Student: The target is a pentapeptide repeat-containing protein from Actinomyces viscosus.

Target sequence: MVEDLQLAGADLSGVDAQRVRFEESRVGTLRLCDGSLADVDLRGLEMKVVSGVGSLGGATVSGQQLAELAPLMAAHLGLRVDG

Starting binder: GRPKKFKVVFDETDEESIIRLGKALLKSLIKELEEAEDDEDAEIIYIVKIRDKNGKTKTIVRVLKPGDNEEEVLEEFVKELKEILEELN

A model of the two together, with the target as the first chain:
Amino acid sequence: MVEDLQLAGADLSGVDAQRVRFEESRVGTLRLCDGSLADVDLRGLEMKVVSGVGSLGGATVSGQQLAELAPLMAAHLGLRVDG
Amino acid sequence: GRPKKFKVVFDETDEESIIRLGKALLKSLIKELEEAEDDEDAEIIYIVKIRDKNGKTKTIVRVLKPGDNEEEVLEEFVKELKEILEELN
Repeated sequence: MVEDLQLAGADLSGVDAQRVRFEESRVGTLRLCDGSLADVDLRGLEMKVVSGVGSLGGATVSGQQLAELAPLMAAHLGLRVDG
Repeated sequence: GRPKKFKVVFDETDEESIIRLGKALLKSLIKELEEAEDDEDAEIIYIVKIRDKNGKTKTIVRVLKPGDNEEEVLEEFVKELKEILEELN
């Protein structure tokens, strides 16, 4: 499956949303600072970079998305990755 | 260029959240078009699907083009959203 659509970025800072899902969409950078995405299904949204990963509490992601987000979440928690 | 598509689905979401998130996404899409100034054929198809508690659905489709007026597009979008929300239960 090939998606022809990609956004450079989407800014959802300060937004609170529930019972929302994305379908077959792509964004380069998703900005979430000071927002809340509880009960939001992100599995249909391809994301390269997330700013404000602390706002992801309660969102649904795929296993592949989790793997891609792990470095960002580690950085958010203050983990240092050297290697 | 090929049209870009962005689709969001609100499933029994409250009206205030639909308007706020729907507008935030629309603003981001308009910014994308402004940054693509060299591509006169750039288009974005913004698709918003709203499902109420009874399973009734309505869909808004907006085609965004370079040069569109942000204030005008947002105002028309909010008006259409409110009309659709009045039709849903």

Tutor: Every structure and ranking here is a computed prediction, not a measurement.

Student: The first design changes the binder's Lys4 to Leu and Phe6 to Met. In its first strand, Lys4 rests on target Leu5, and Phe6 on target Leu7, Phe22, Ser25 and Leu45. What happens?

Tutor: The pair is predicted to be tolerated, ranking about level with the start, which stays the parent. Leu4 only grazes target Arg26, while Met6 keeps target Phe22 and Leu45. Methionine's flexible, nonpolar chain can plausibly stand in for the ring.

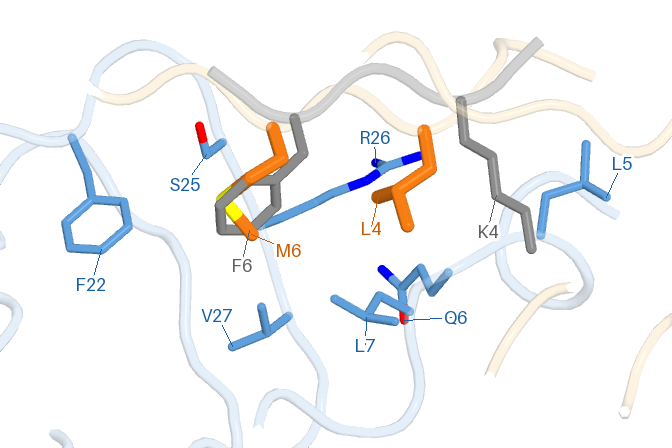
Phe6 to Met and Lys4 to Leu near target Leu5, Leu7 and Phe22, with old side chains gray, new ones orange and target residues blue. Each close-up shows one of several predicted models, with close polar atoms joined by dashes; only those that persist from model to model count as bonds in the text.

Student: What about Phe6 to Glu, in that same patch, with Glu12 to Gln? Glu12, in a loop, forms a salt bridge with target Arg19.

Tutor: This ranks far lower, and no reliable complex emerges. A charge among nonpolar residues is probably costly, and glutamine cannot form the salt bridge. Either edit could be responsible.

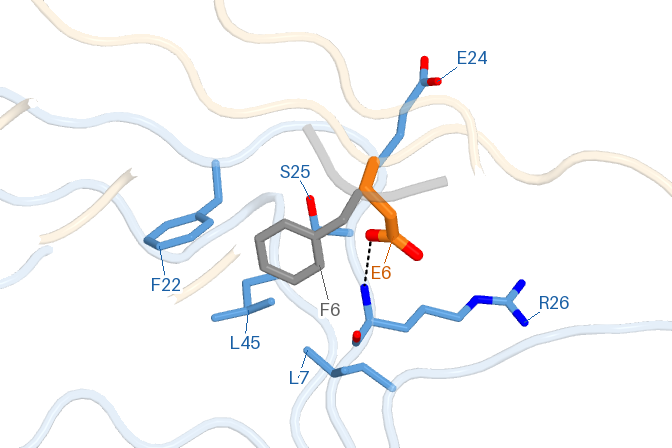
Phe6 to Glu beside target Leu7, Phe22 and Leu45.

Student: Suppose Phe6 to Met comes with Asp14 to Ser and Ala42 to Leu. Neither loop residue Asp14 nor Ala42, in the second strand, has a steady target contact.

Tutor: That comes out ahead in the prediction, and all three edits carry into the new parent. Met6 lies against target Leu7 and Phe22; binder Arg2 gains target Leu5, while binder Val8 loses target Phe22. Ser14 and Leu42 make no steady contact, so any effect of theirs may be indirect. The contacts don't single out a cause.

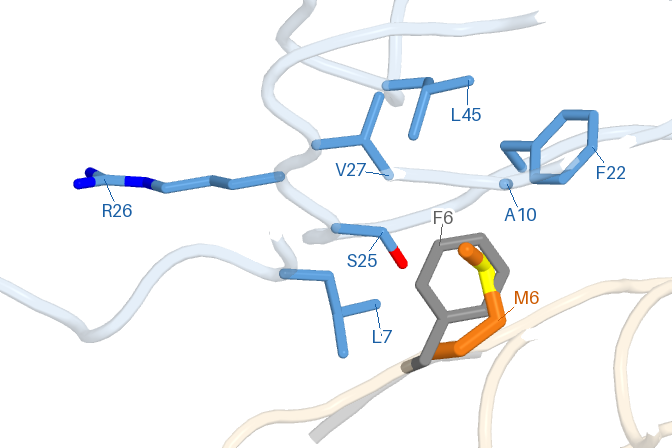
Phe6 to Met among target Leu7, Phe22 and Leu45.

Student: Next are Asp11 to Trp, Leu21 to Val and Val61 to Ile. Asp11 makes backbone hydrogen bonds with target Arg19. Leu21, on the first helix, meets target Leu12, Val15 and Val20. Val61, in the third strand, has no steady contact.

Tutor: They are predicted to be very damaging, leaving the binder's placement uncertain. Valine may be too short to fill Leu21's hydrophobic site, though the edits can't be separated.

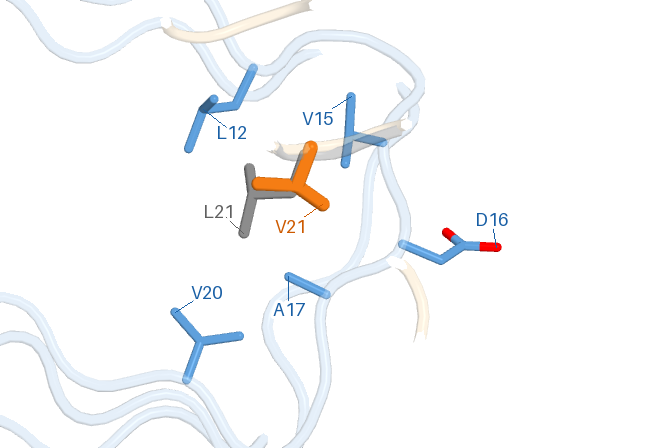
Leu21 to Val, overlaid on the parent's pose, with target Leu12, Val15 and Val20.

Student: And Lys4 to His, Val9 to Trp and Leu29 to Ala? Lys4 now lies along target Leu5, Gln6 and Leu7, hydrogen-bonding to Gln6's backbone. Val9 pairs backbones with target Arg21 and touches Glu23. The helix's Leu29 covers target Leu7.

Tutor: The design is far inferior by the score. Trp9 keeps Arg21 but not Glu23, His4 and Ala29 hold no steady contact, and binder Ile44 also loses target Leu7. Uncovering that leucine probably matters.

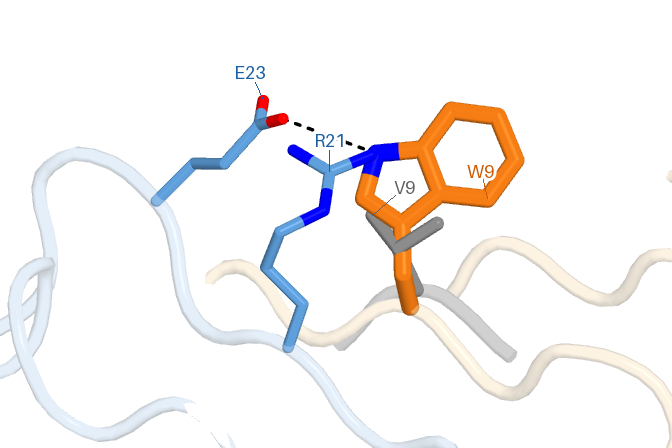
Val9 to Trp beside target Arg21 and Glu23.

Student: How do Val9 to Asp, Phe10 to Leu and Glu12 to Gln fare? Val9 touches target Arg21 and Glu23, Phe10 sits on target Val20, and Glu12 bridges to target Arg19.

Tutor: They fall far behind, without a dependable predicted arrangement. Aspartate favors strands less than valine and might repel Glu23, while the other edits remove a ring and a charge pair. Any could contribute.

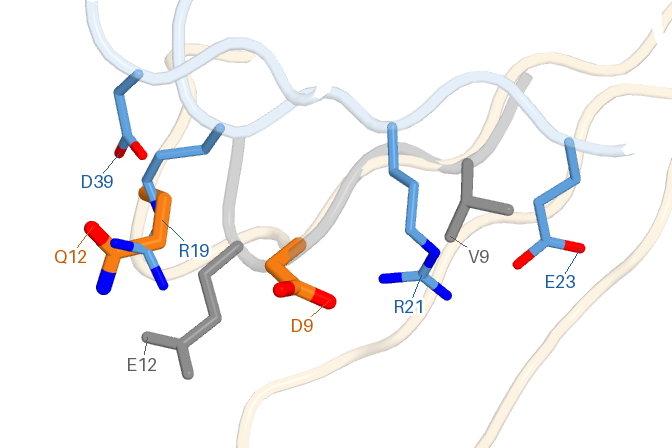
Val9 to Asp and Glu12 to Gln, overlaid on the parent's pose, near target Arg19, Arg21 and Glu23.

Student: Take Thr13 to Phe with Ile44 to Val. From its loop, Thr13 hydrogen-bonds to the backbone of target Gln18 and Arg19; from the second strand, Ile44 touches target Leu7.

Tutor: These are predicted to impair binding greatly. Phe13 has no steady contact, and Val44 scarcely reaches Leu7. Binder Asp11 gains a salt bridge with target Arg21, but that apparently can't offset losing threonine's hydroxyl and some nonpolar cover.

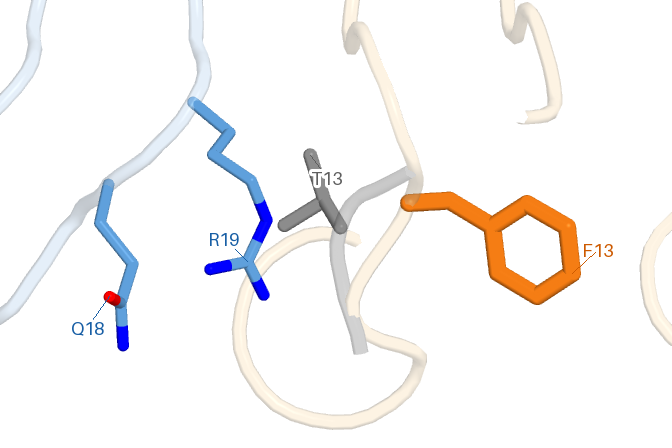
Thr13 to Phe near target Gln18 and Arg19.

Student: What of Lys5 to Ser and Glu32 to Tyr? Lys5 forms a salt bridge with target Glu24. The helix's Glu32 touches target Leu7 and hydrogen-bonds to Ala8's backbone.

Tutor: The ranking is much lower, and the binder shifts. Ser5 only brushes Glu24, while Tyr32 meets target Val2, Glu3 and Asp4 instead. Losing both original polar links may let the binder slide.

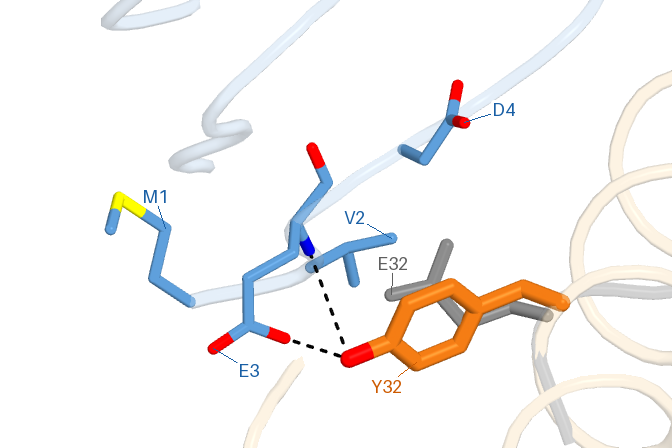
Glu32 to Tyr, with the old binder overlaid on the new pose, beside target Val2, Glu3 and Asp4.

Student: Consider Met6 to Ile, Asp11 to Val and Leu29 to Gln. Met6 touches target Leu7 and Phe22, Asp11 pairs with target Arg19, and Leu29 covers Leu7.

Tutor: This is far inferior to the parent, and the binder sits differently. Val11 keeps its backbone pairing, but Ile6 moves to target Ser25, Arg26 and Val27, and Gln29 just skims Val27. Both leave Leu7, suggesting that a branched residue at 6 or a polar one at 29 fits poorly.

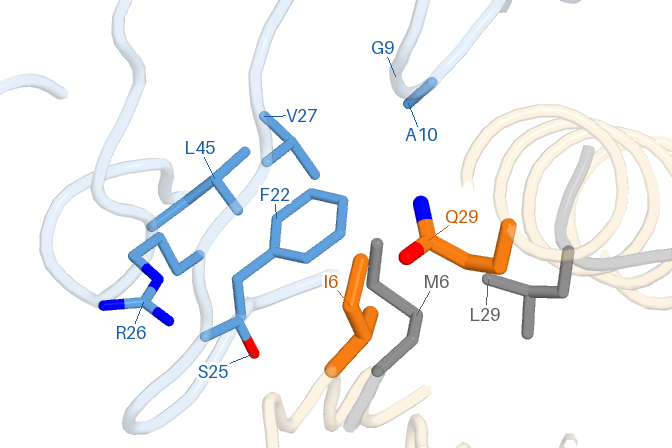
Met6 to Ile and Leu29 to Gln near target Phe22, Ser25, Arg26 and Val27.

Student: Then Phe10 to Leu with Ala24 to Met? Phe10 rests on target Val20, and Ala24, on the helix, lightly touches target Asp11, Leu12 and Val15.

Tutor: The prediction puts it far behind and finds no trustworthy placement. Methionine may crowd a gap suited to alanine, or leucine may replace the ring poorly.

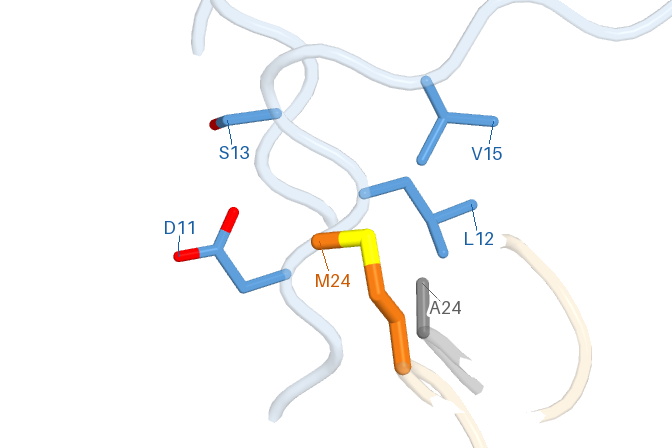
Ala24 to Met facing target Asp11, Leu12 and Val15.

Student: How about Lys4 to Arg, Lys7 to Glu and Phe10 to Asn? Lys4 lies along target Leu5 to Leu7, Lys7 has backbone bonds and a salt bridge with target Glu23, and Phe10 covers target Val20.

Tutor: The set is predicted to be severely damaging, and the complex is uncertain. Arg4 conserves charge, but Glu7 would face a like charge and Asn10 puts a polar group by a nonpolar one, making those the likelier causes.

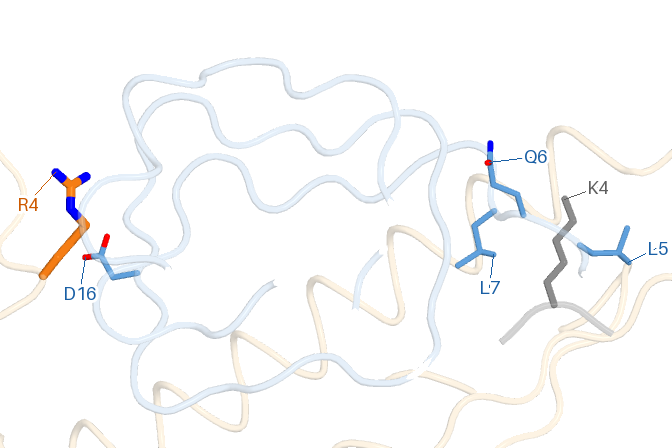
Lys4 to Arg, overlaid on the parent's pose, with target Leu5, Gln6 and Leu7.

Student: Now Ser17 to Lys, Ala24 to Trp and Ile44 to Met. Ser17, on the helix, grazes target Asp16, Ala24 is close to target Leu12 and Val15, and Ile44 touches target Leu7.

Tutor: It ranks far below the parent, with no convincing docked structure. Like methionine earlier, tryptophan may be too big for position 24, although neither appears alone.

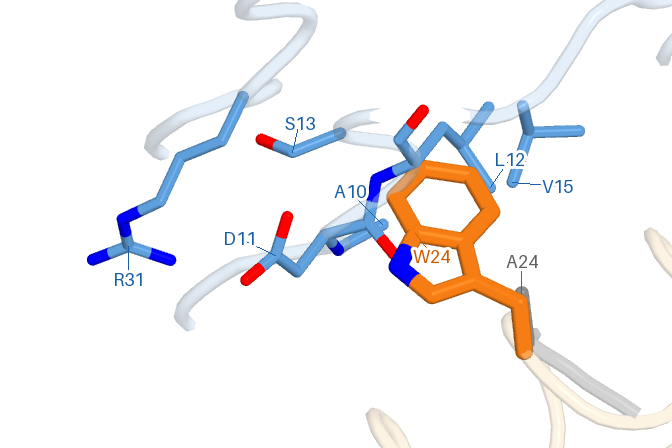
Ala24 to Trp, overlaid on the parent's pose, near target Asp11, Leu12 and Val15.

Student: What if Phe10 to Ile joins Ile44 to Val? The old residues contact target Val20 and Leu7, respectively.

Tutor: Predicted binding is greatly impaired, and the binder finds no settled position. The earlier design with Val44 still docked, which points tentatively to Phe10: being hydrophobic may not suffice without the ring's size and shape.

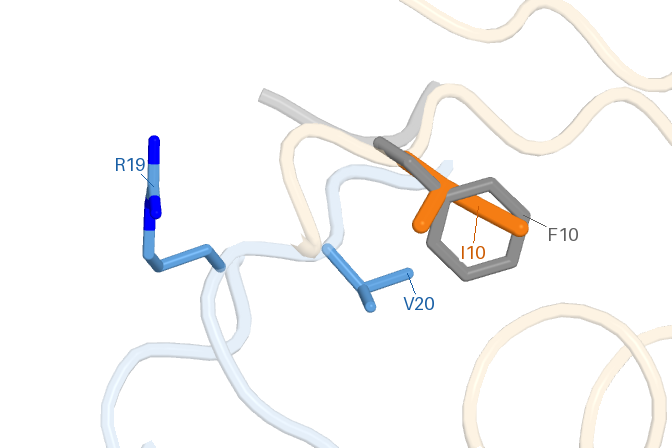
Phe10 to Ile beside target Arg19 and Val20.

Student: On the helix, take Ser17 to Tyr, Ser28 to Pro and Glu32 to Asp. Ser17 grazes target Asp16, Ser28 touches target Ala10 and bonds to target Asp11's backbone, and Glu32 bonds to target Ala8's backbone.

Tutor: This comes out far behind, with no credible pose. Proline lacks serine's hydroxyl and tends to break helices, aspartate has less reach, and tyrosine adds bulk. Each is a plausible cause.

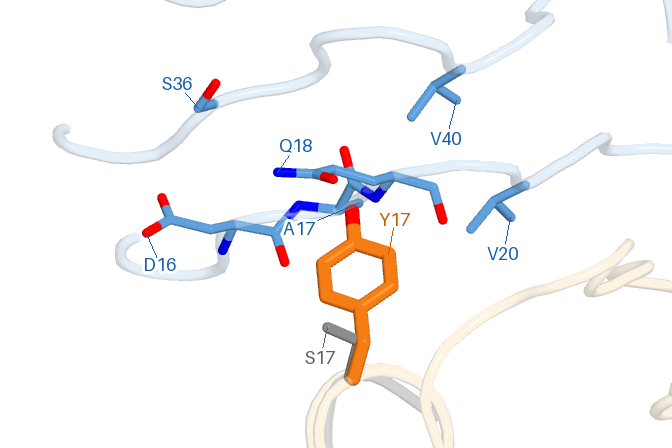
Ser17 to Tyr, overlaid on the parent's pose, near target Asp16, Ala17 and Gln18.

Student: And Arg2 to Asn, Lys5 to Pro and Asp11 to Trp? Arg2 touches target Leu5, Lys5 bridges to target Glu24, and Asp11 pairs with target Arg19.

Tutor: By the score it is much inferior, and the pose moves. Trp11 keeps the pairing and spreads over target Arg19, Val20 and Arg21. However, Asn2 loses steady contact, Pro5 hardly meets Glu24, and binder Lys4 leaves target Gln6 and Leu7. Proline probably disrupts that end of the strand.

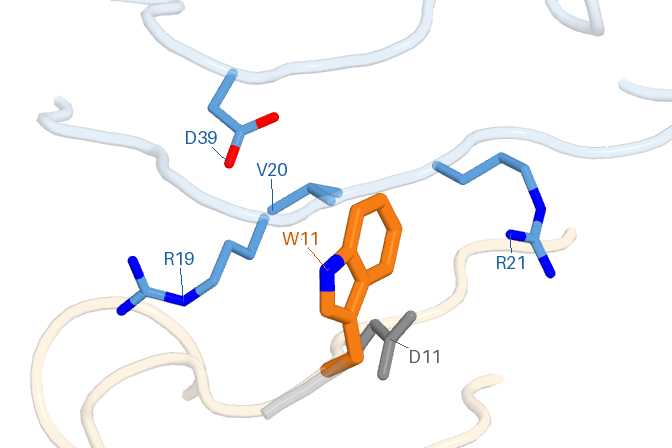
Asp11 to Trp with target Arg19, Val20, Arg21 and Asp39.

Student: What about Phe10 to Ile with Leu21 to Tyr? Both old residues touch target Val20, and Leu21 also meets target Leu12 and Val15.

Tutor: They rank far lower and yield no reliable complex. Tyrosine may overfill the leucine's site, but Ile10 belongs to an earlier design that also fails to dock, so the blame is unclear.

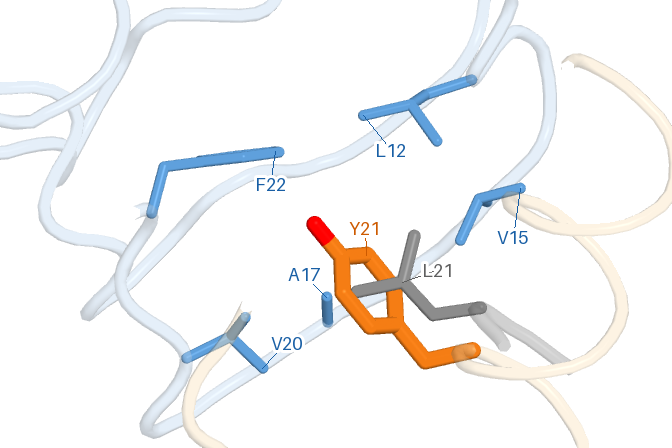
Leu21 to Tyr among target Leu12, Val15 and Val20.

Student: Suppose we combine Lys4 to Leu and Ile60 to Leu. Lys4 touches target Leu5 to Leu7 and bonds to Gln6's backbone; Ile60, in the third strand, has no steady contact.

Tutor: That is predicted to be highly damaging. Leu4 keeps only Leu7, and Leu60 stays off the interface. Leu4 is tolerated in the first design, where the parent's lysine lacks the Gln6 bond, so losing that bond may matter here. Leu60 could also disturb the fold.

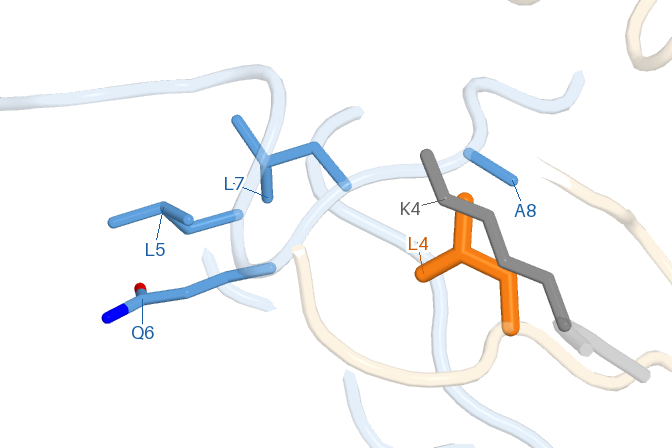
Lys4 to Leu alongside target Leu5, Gln6 and Leu7.

Student: How do Pro3 to Ile and Asp11 to Trp fare? Pro3, in the first strand, has no steady contact, and Asp11 pairs with target Arg19.

Tutor: They are predicted to improve binding, and both are kept. Ile3 touches target Val2 and pairs backbones with target Glu3 and Leu5; unlike proline, it has an amide hydrogen to donate, which probably extends the strand pairing. Trp11 keeps its backbone bond and lies against target Arg19, Val20, Arg21 and Asp39, where a broad ring suits the long arginine chains. Binder Val8 gains target Val20 and Phe22. Trp11 also appears in two much poorer designs, so its value may depend on its companions, and neither edit earns sole credit.

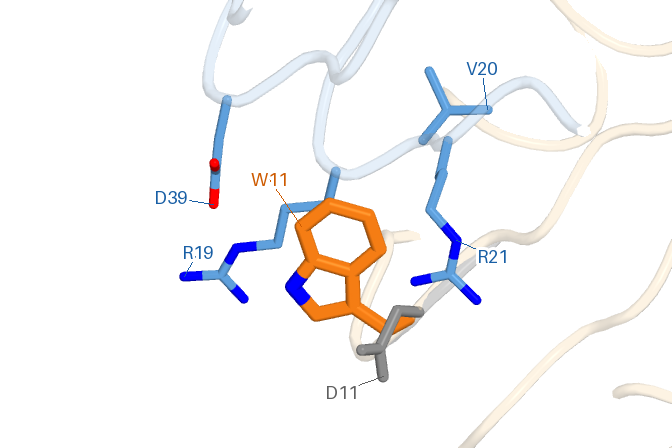
Asp11 to Trp near target Arg19, Val20, Arg21 and Asp39.

Student: Which design is best overall?

Tutor: That last one, which ranks far above the start and has a confidently predicted interface. It carries Pro3 to Ile, Phe6 to Met, Asp11 to Trp, Asp14 to Ser and Ala42 to Leu.

Final binder: GRIKKMKVVFWETSEESIIRLGKALLKSLIKELEEAEDDEDLEIIYIVKIRDKNGKTKTIVRVLKPGDNEEEVLEEFVKELKEILEELN

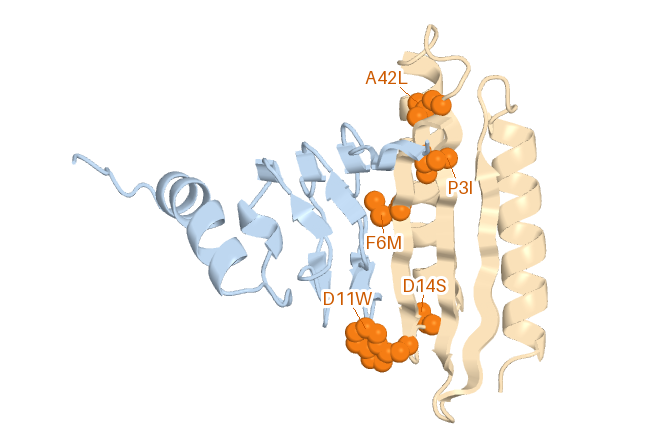
The final complex, with the target pale blue, the binder pale orange and side chains that differ from the start as orange spheres.

Student: So what does this target want from a binder?

Tutor: The predictions favor a strand that pairs with the target's backbone at Glu3 and Leu5, and at Arg19, Arg21 and Glu23. On the binder, that suggests strand-friendly residues such as Ile3 and Val9, with Trp11 across the arginines.

They also favor nonpolar cover: binder Met6, Leu29 and Ile44 on target Leu7, and binder Val8, Phe10, Leu21 and Leu25 over the patch formed by target Leu12, Val15, Val20 and Phe22. Around it, binder Lys5, Lys7 and Glu12 complement the charges of target Glu24, Glu23 and Arg19, while binder Thr13, Ser28 and Glu32 hydrogen-bond to the target's backbone.

Since edits always come in groups, the warnings are inferences. The predictions disfavor replacing binder Phe10, resizing Leu21, enlarging Ala24, putting polar groups on the hydrophobic patches, removing the charge pairs, and placing proline in the contacting strand or helix.